User: The target is the S1-like domain of Schizosaccharomyces pombe protein C146.08c: SFDPPARLEKDQVVAKVVQLKGSALFMVVENNGQELLVEMPPKYRNKIWVRRNGFVIVDKSEFLEKDNKIDGTILYV

The starting antibody Fv is: VH: QVQLVQSGAEVKKPGASVKVSCKASGYTSTFYRDNWVRQAPGQGLEWMGEIDTSNGYIYYDEKFQGRVTMTRDTSISTAYMELSRLRSDDTAVYYCARTIHRDGRSNSYWGQGTTVTVSS VL: DIQMTQSPSFLSASVGDRVTITCRASQSIRDKLAWYQQKPEKAPKRLIYKASRLESGVPSRFSGSGSGTEFTLTISSLQPEDFATYYCQQSAGETDTFGQGTKLEIK

In silico complex, binder last:
Amino acid sequence: SFDPPARLEKDQVVAKVVQLKGSALFMVVENNGQELLVEMPPKYRNKIWVRRNGFVIVDKSEFLEKDNKIDGTILYV
Amino acid sequence: QVQLVQSGAEVKKPGASVKVSCKASGYTSTFYRDNWVRQAPGQGLEWMGEIDTSNGYIYYDEKFQGRVTMTRDTSISTAYMELSRLRSDDTAVYYCARTIHRDGRSNSYWGQGTTVTVSS
Amino acid sequence: DIQMTQSPSFLSASVGDRVTITCRASQSIRDKLAWYQQKPEKAPKRLIYKASRLESGVPSRFSGSGSGTEFTLTISSLQPEDFATYYCQQSAGETDTFGQGTKLEIK
Repeated sequence: SFDPPARLEKDQVVAKVVQLKGSALFMVVENNGQELLVEMPPKYRNKIWVRRNGFVIVDKSEFLEKDNKIDGTILYV
Repeated sequence: QVQLVQSGAEVKKPGASVKVSCKASGYTSTFYRDNWVRQAPGQGLEWMGEIDTSNGYIYYDEKFQGRVTMTRDTSISTAYMELSRLRSDDTAVYYCARTIHRDGRSNSYWGQGTTVTVSS
Repeated sequence: DIQMTQSPSFLSASVGDRVTITCRASQSIRDKLAWYQQKPEKAPKRLIYKASRLESGVPSRFSGSGSGTEFTLTISSLQPEDFATYYCQQSAGETDTFGQGTKLEIK
């Protein structure tokens, strides 16, 4: 049920939204069942709406070396 | 060099609240993650929650949601954990732990622990 | 919640032995696993983070490996000061979970 876009870059994935945490944090799941905790960029919070069971594109690239709970950022809804 | 010193032991009655402090000294950055972990007598470690100051997110274990509040006062380099509506099974040693991530390296520092005893 | 199961719960070994402790997660936690050592009446000390990264000041005889759901802590040559209880901790998702612990005793 997850289809990558034609221009998906390295460390970008398609994921389904499974839980909303207000306008900032979302639990999402990749096609392989991997859960990720992802954030909405600050400039889009309360401006772009994310739906449970909707799909997003997540960029993991800035979070691969970090030692925290956030796994990536939402690029597209 | 980094040192976390916690407030002293507390004896509380059921229904009360406790607020444990954790003061940091030595070199610290403005970006860190503070965790609170408790350990009941003879038991393993139990995570309670985390504040990540780099993004401002606060995470609480579901078991403590609604009873725990984690805060900080940066002017005195002190983190706080407050647990309300105490029960006898809240008797434990409470630890603060600070993780500092810098230059691709992560270091974890722990306070000495604060014993909280809840008895009628 | 993600459950973490350690094995064994108790381990008896001699100085100089190679010791392996295993931790299994109920779902993939990628590399978001840490290992801790705790001696009686002391705070835990983190040894390993992100599954395999050694914390500064931890002896190189400690190493971690694994990803996904199965992880190991290895002590290549056990020293007298290594007798302690060891815990794994996952930090994937919103809630952390510790394993139940492995007590490592002198034989």

Model: All structures and outcomes here are computed predictions, not measurements.

User: With H: and L: marking the antibody's sequentially numbered chains, and target residues unprefixed, is the H:Y57I, L:Y49K mutant an upgrade or a downgrade for binding?

Model: A large predicted downgrade. H:Y57 lies against A24, L25 and I70 and hydrogen-bonds to E39 and R45, while L:Y49 only grazes D67. The mutant cannot be placed reliably, and neither substitution can be blamed alone.

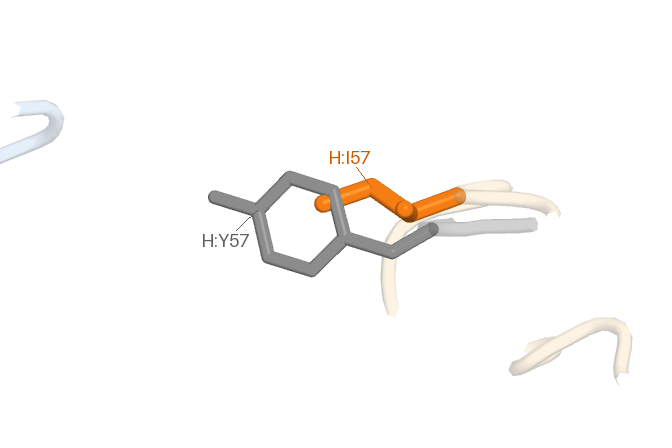
H:Y57I, with the old side chain gray and the new orange; target residues, blue in close-ups, are too distant to appear. Dashes in these pictures mark polar contacts in a single prediction; the text counts only contacts that most of the models share.

User: Could H:H101S, H:D103K and L:E94T weaken the interaction?

Model: Unlikely; they are predicted to strengthen it, and carry forward as the best design so far. L:T94 keeps contact with K21 and L37 but gives up the K21 salt bridge. H:S101 merely brushes D67, and position H:103 has no lasting contact either way. H:Y57 gains packing against E39, but the contacts do not clearly explain the improvement.

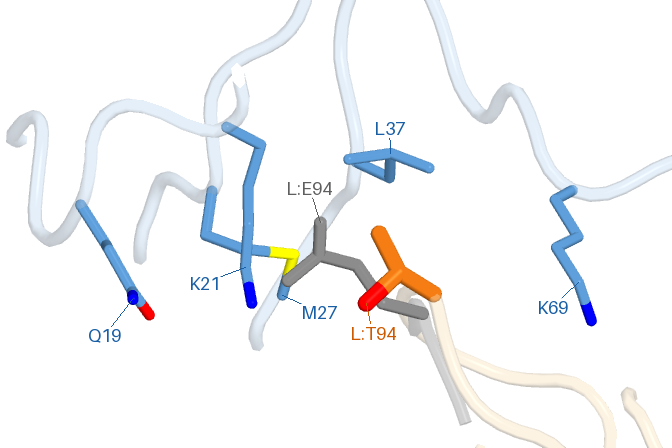
L:E94T with target K21, M27 and L37.

User: Does the L:R30I mutant hold on to the target more tightly?

Model: Seemingly not; its predicted grip loosens sharply, leaving no dependable pose. In CDR-L1, L:R30 rests against Q34 and L36 and pairs with D71. Isoleucine probably lacks the reach and charge to do both.

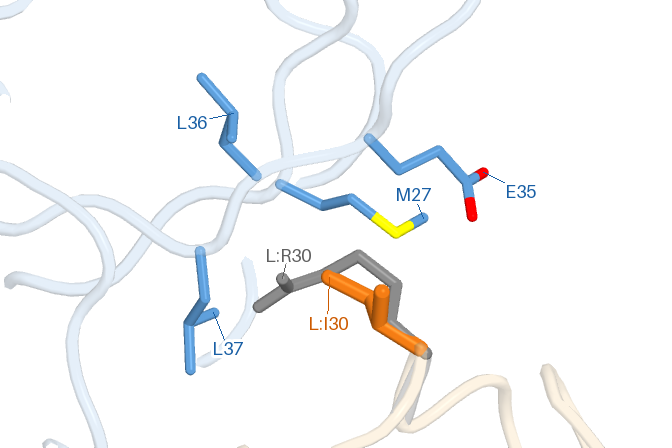
L:R30I with target M27, E35, L36 and L37.

User: Is L:Y49R an upgrade or a downgrade?

Model: A slight downgrade in the model. This framework position goes from grazing D67 to forming a salt bridge with it, but H:R33 and L:R46 lose theirs. The arginines may be competing for one carboxylate.

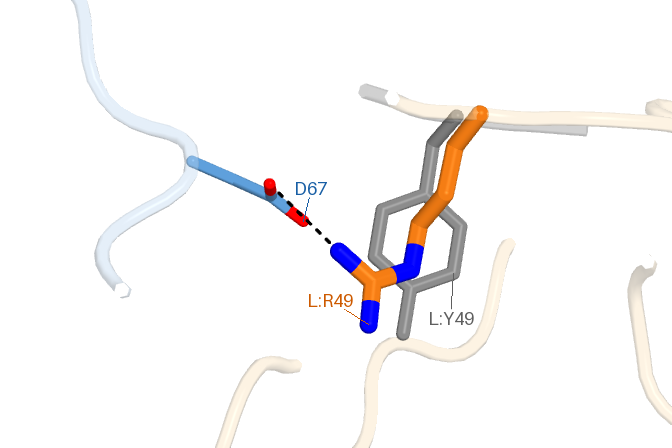
L:Y49R with target D67.

User: Could H:F31S, H:D52N and L:D96S weaken the interaction?

Model: Yes, they are expected to weaken it. H:N52 gains a hydrogen bond to E39, H:E50 replaces L:D96 as the partner of K69, and position H:31 stays off the interface. The pose shifts and H:R33 loses contacts with D67 and N68, which may outweigh the gains.

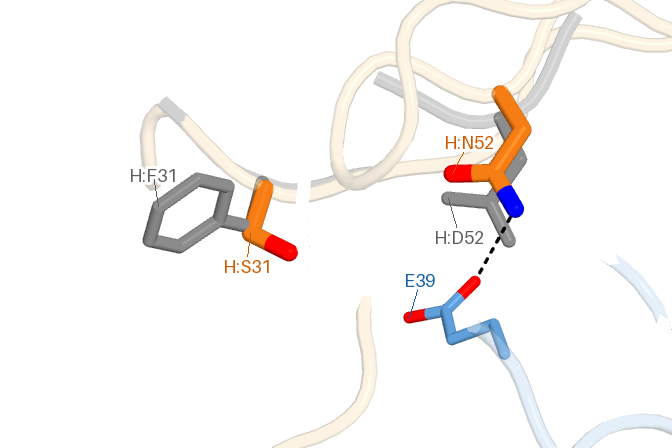
H:D52N and H:F31S with target E39.

User: Does the mutant with only L:D96S hold on more tightly?

Model: Seemingly not; its modelled grip stays similar. CDR-L3 loses its salt bridge to K69, but H:E50 forms one, apparently compensating. The substitution is not kept at this point.

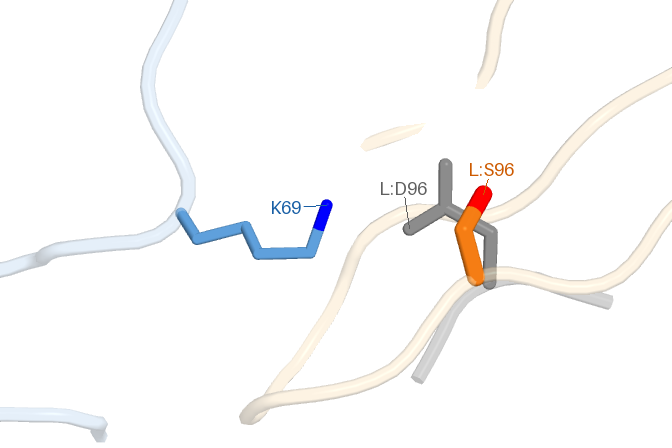
L:D96S with target K69.

User: Is H:S106K with L:R53H an upgrade or a downgrade?

Model: A predicted downgrade. H:K106 still touches D67 but lacks serine's hydrogen bond, and L:R46 loses its D67 salt bridge. The shorter, mostly neutral L:H53 gives up E65, although L:K50 picks it up. Either substitution could be responsible.

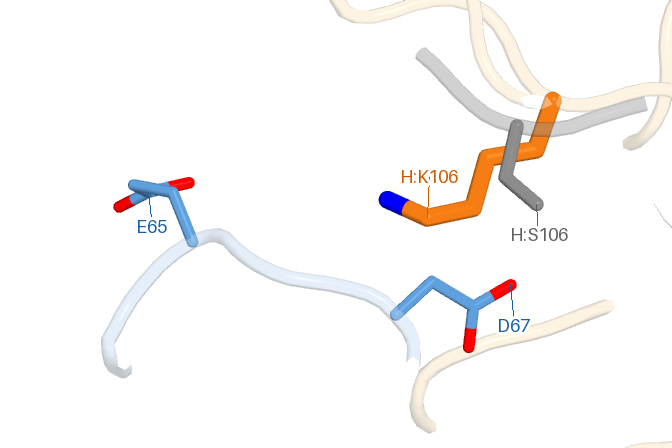
H:S106K with target E65 and D67.

User: Could L:S28T, L:R53H and L:D96Y weaken the interaction?

Model: Yes, predicted binding falls steeply. The original residues supply a hydrogen bond to Q34 and salt bridges to E65 and K69, respectively. No trustworthy pose emerges for the mutant, so the cause stays uncertain.

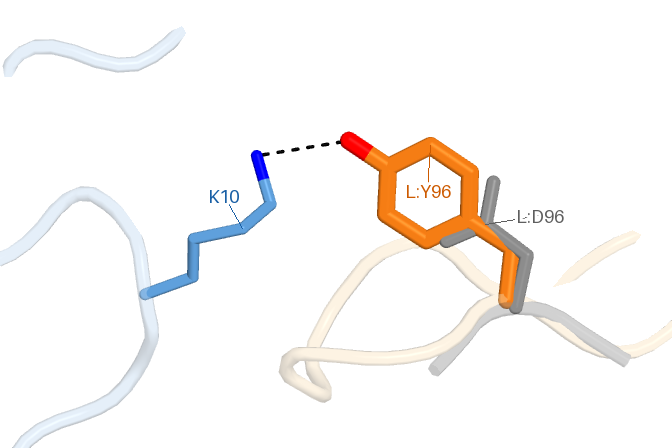
L:D96Y with target K10.

User: Does the H:S101E mutant hold on more tightly?

Model: Seemingly yes; its computed grip tightens, making it the best design so far. Where serine only brushes D67, this CDR-H3 glutamate lies against K66 and D67 and hydrogen-bonds to the D67 backbone. L:K50 also settles against those two residues, and H:D52 bonds to N68. The extra length probably helps it reach this target loop.

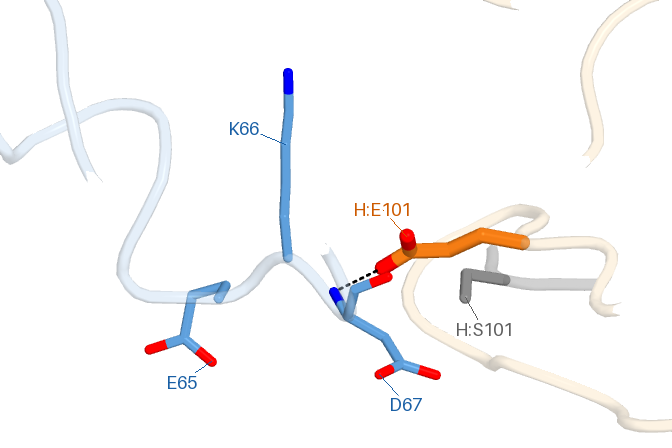
H:S101E with target E65, K66 and D67.

User: Is H:F31D with L:D96S an upgrade or a downgrade?

Model: A slight predicted upgrade, and both join the best design so far. K69 again switches from L:D96 to H:E50, while position H:31 makes no stable contact before or after. L:D96S alone is neutral in the earlier background, and the contacts leave this small gain unexplained.

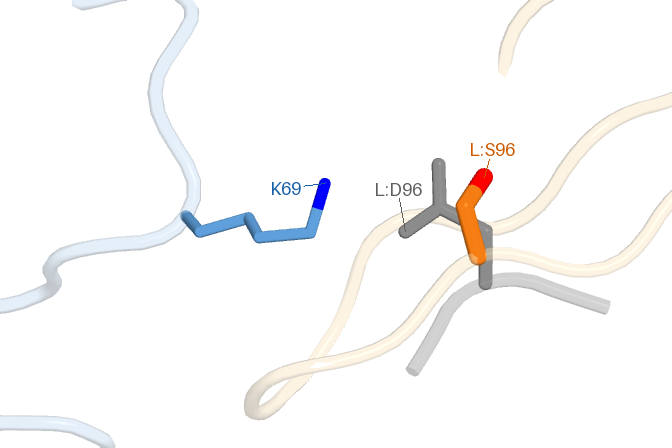
L:D96S with target K69.

User: Could H:E50D, L:S28Q and L:R53H weaken the interaction?

Model: Yes, the model has it weakening greatly. H:D50 keeps the K69 salt bridge, but L:Q28 loses the Q34 hydrogen bond and L:H53 loses both bonds to E65. H:R33 also gives up its D67 salt bridge and sits near the like-charged K69. The damage may be cumulative.

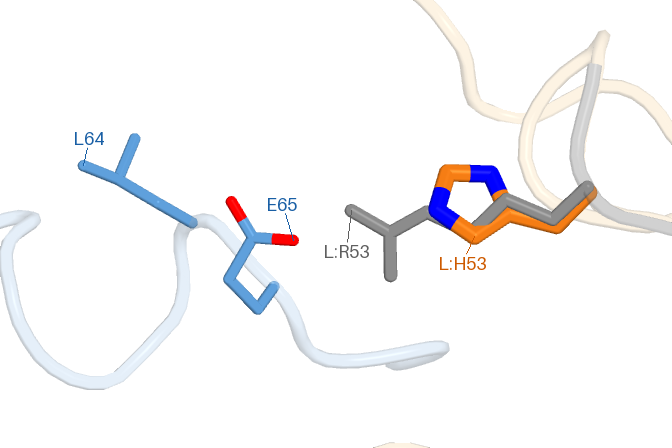
L:R53H with target L64 and E65.

User: Does the H:E50G mutant hold on more tightly?

Model: Seemingly not; its predicted grip loosens. Glycine removes the CDR-H2 salt bridge to K69, with L:D96 no longer there to stand in. K69 gains hydrogen bonds to the CDR-L3 backbone, but these apparently cannot replace a charged partner.

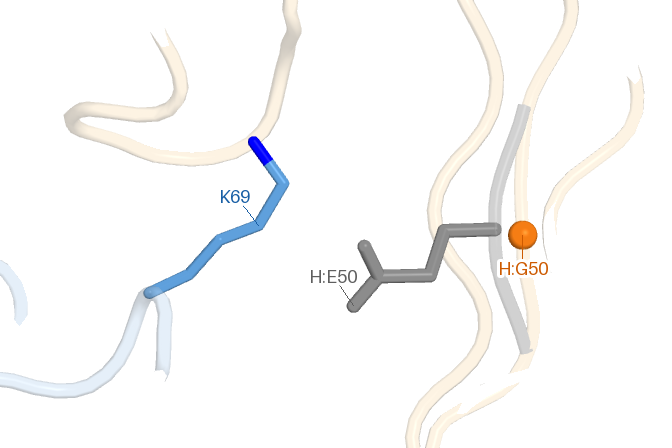
H:E50G with target K69.

User: Is L:S91D an upgrade or a downgrade?

Model: Neither; it is predicted to be a sideways move, and is not kept. Serine hardly reaches K69, whereas aspartate forms a salt bridge with it. The new charge also lies near D67, so repulsion may cancel the benefit.

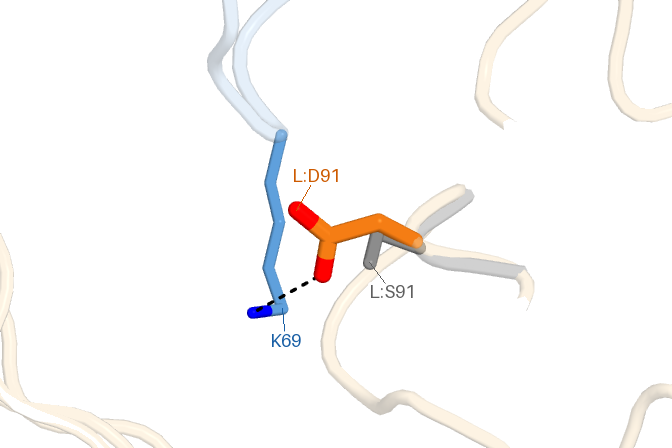
L:S91D with target K69.

User: Could L:Y49E weaken the interaction?

Model: Yes, weaker binding is expected. L:Y49 now rests against D67, and glutamate puts a negative charge beside that acid. H:E101 also loses its K66 contact and its bond to the D67 backbone, suggesting that repulsion unsettles the fit around this loop.

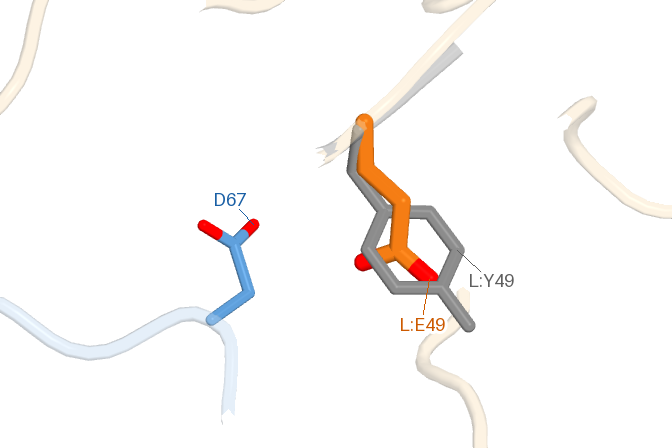
L:Y49E with target D67.

User: Does the L:R30N, L:Y49R, L:S96E mutant hold on more tightly?

Model: Seemingly not; its modelled grip loosens. L:E96 gains a salt bridge to K69 and L:R49 stays against D67, but L:N30 only skims Q34, losing arginine's contacts with E35, L36 and D71. That loss fits the L:R30I result, though it is not isolated here.

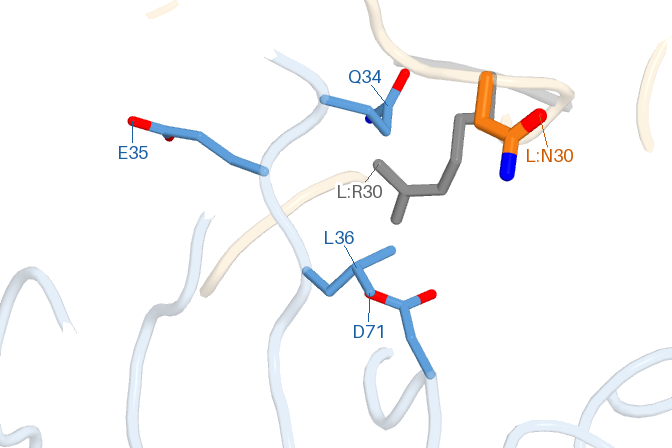
L:R30N with target Q34, E35, L36 and D71.

User: Is L:S91Y an upgrade or a downgrade?

Model: A computed downgrade. In place of serine's faint contact with K69, tyrosine touches and hydrogen-bonds to D67. However, H:E50 loses its K69 salt bridge and L:R30 its bond to the E35 backbone, so the bulky ring may disturb the wider fit.

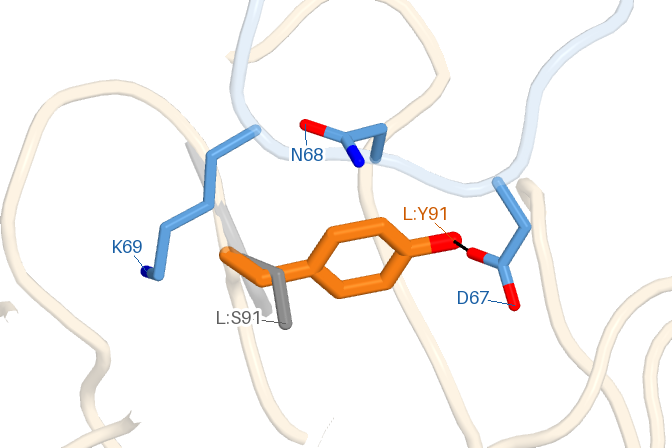
L:S91Y with target D67, N68 and K69.

User: Which design comes out best overall?

Model: The one carrying H:F31D, H:H101E, H:D103K, L:E94T and L:D96S, predicted to bind far better than the start: VH: QVQLVQSGAEVKKPGASVKVSCKASGYTSTDYRDNWVRQAPGQGLEWMGEIDTSNGYIYYDEKFQGRVTMTRDTSISTAYMELSRLRSDDTAVYYCARTIERKGRSNSYWGQGTTVTVSS VL: DIQMTQSPSFLSASVGDRVTITCRASQSIRDKLAWYQQKPEKAPKRLIYKASRLESGVPSRFSGSGSGTEFTLTISSLQPEDFATYYCQQSAGTTSTFGQGTKLEIK

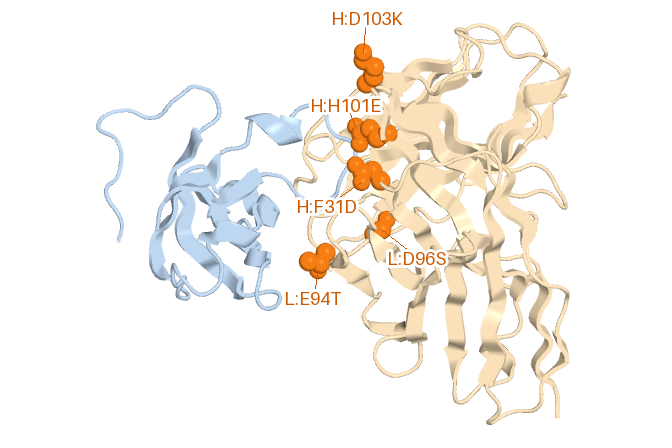
The final complex, with the target pale blue, the binder pale orange and side chains that differ from the start as orange spheres.

User: What does this target want from a binder?

Model: The predictions favor a close polar fit around the target loop from E65 to D71. Its acids take long, positive side chains: L:R53 for E65, H:R33 and L:R46 for D67, and L:R30 and L:K32 for D71. K69 prefers an acidic partner, here H:E50, and a second brings no clear benefit. Glutamate at H:101 reaches K66 and the D67 backbone, while the small H:S106 hydrogen-bonds to D67. The aromatic H:Y57 and H:Y59 cover the patch around L25, though neither is varied alone.

The predictions disfavor shortening L:R30, leaving K69 without an acid, replacing L:Y49 with either charge, and putting a bulky ring at L:91. Histidine at L:53 also looks risky, although it appears only alongside other substitutions. Above all, they favor new contacts that leave the existing network around D67 and K69 intact.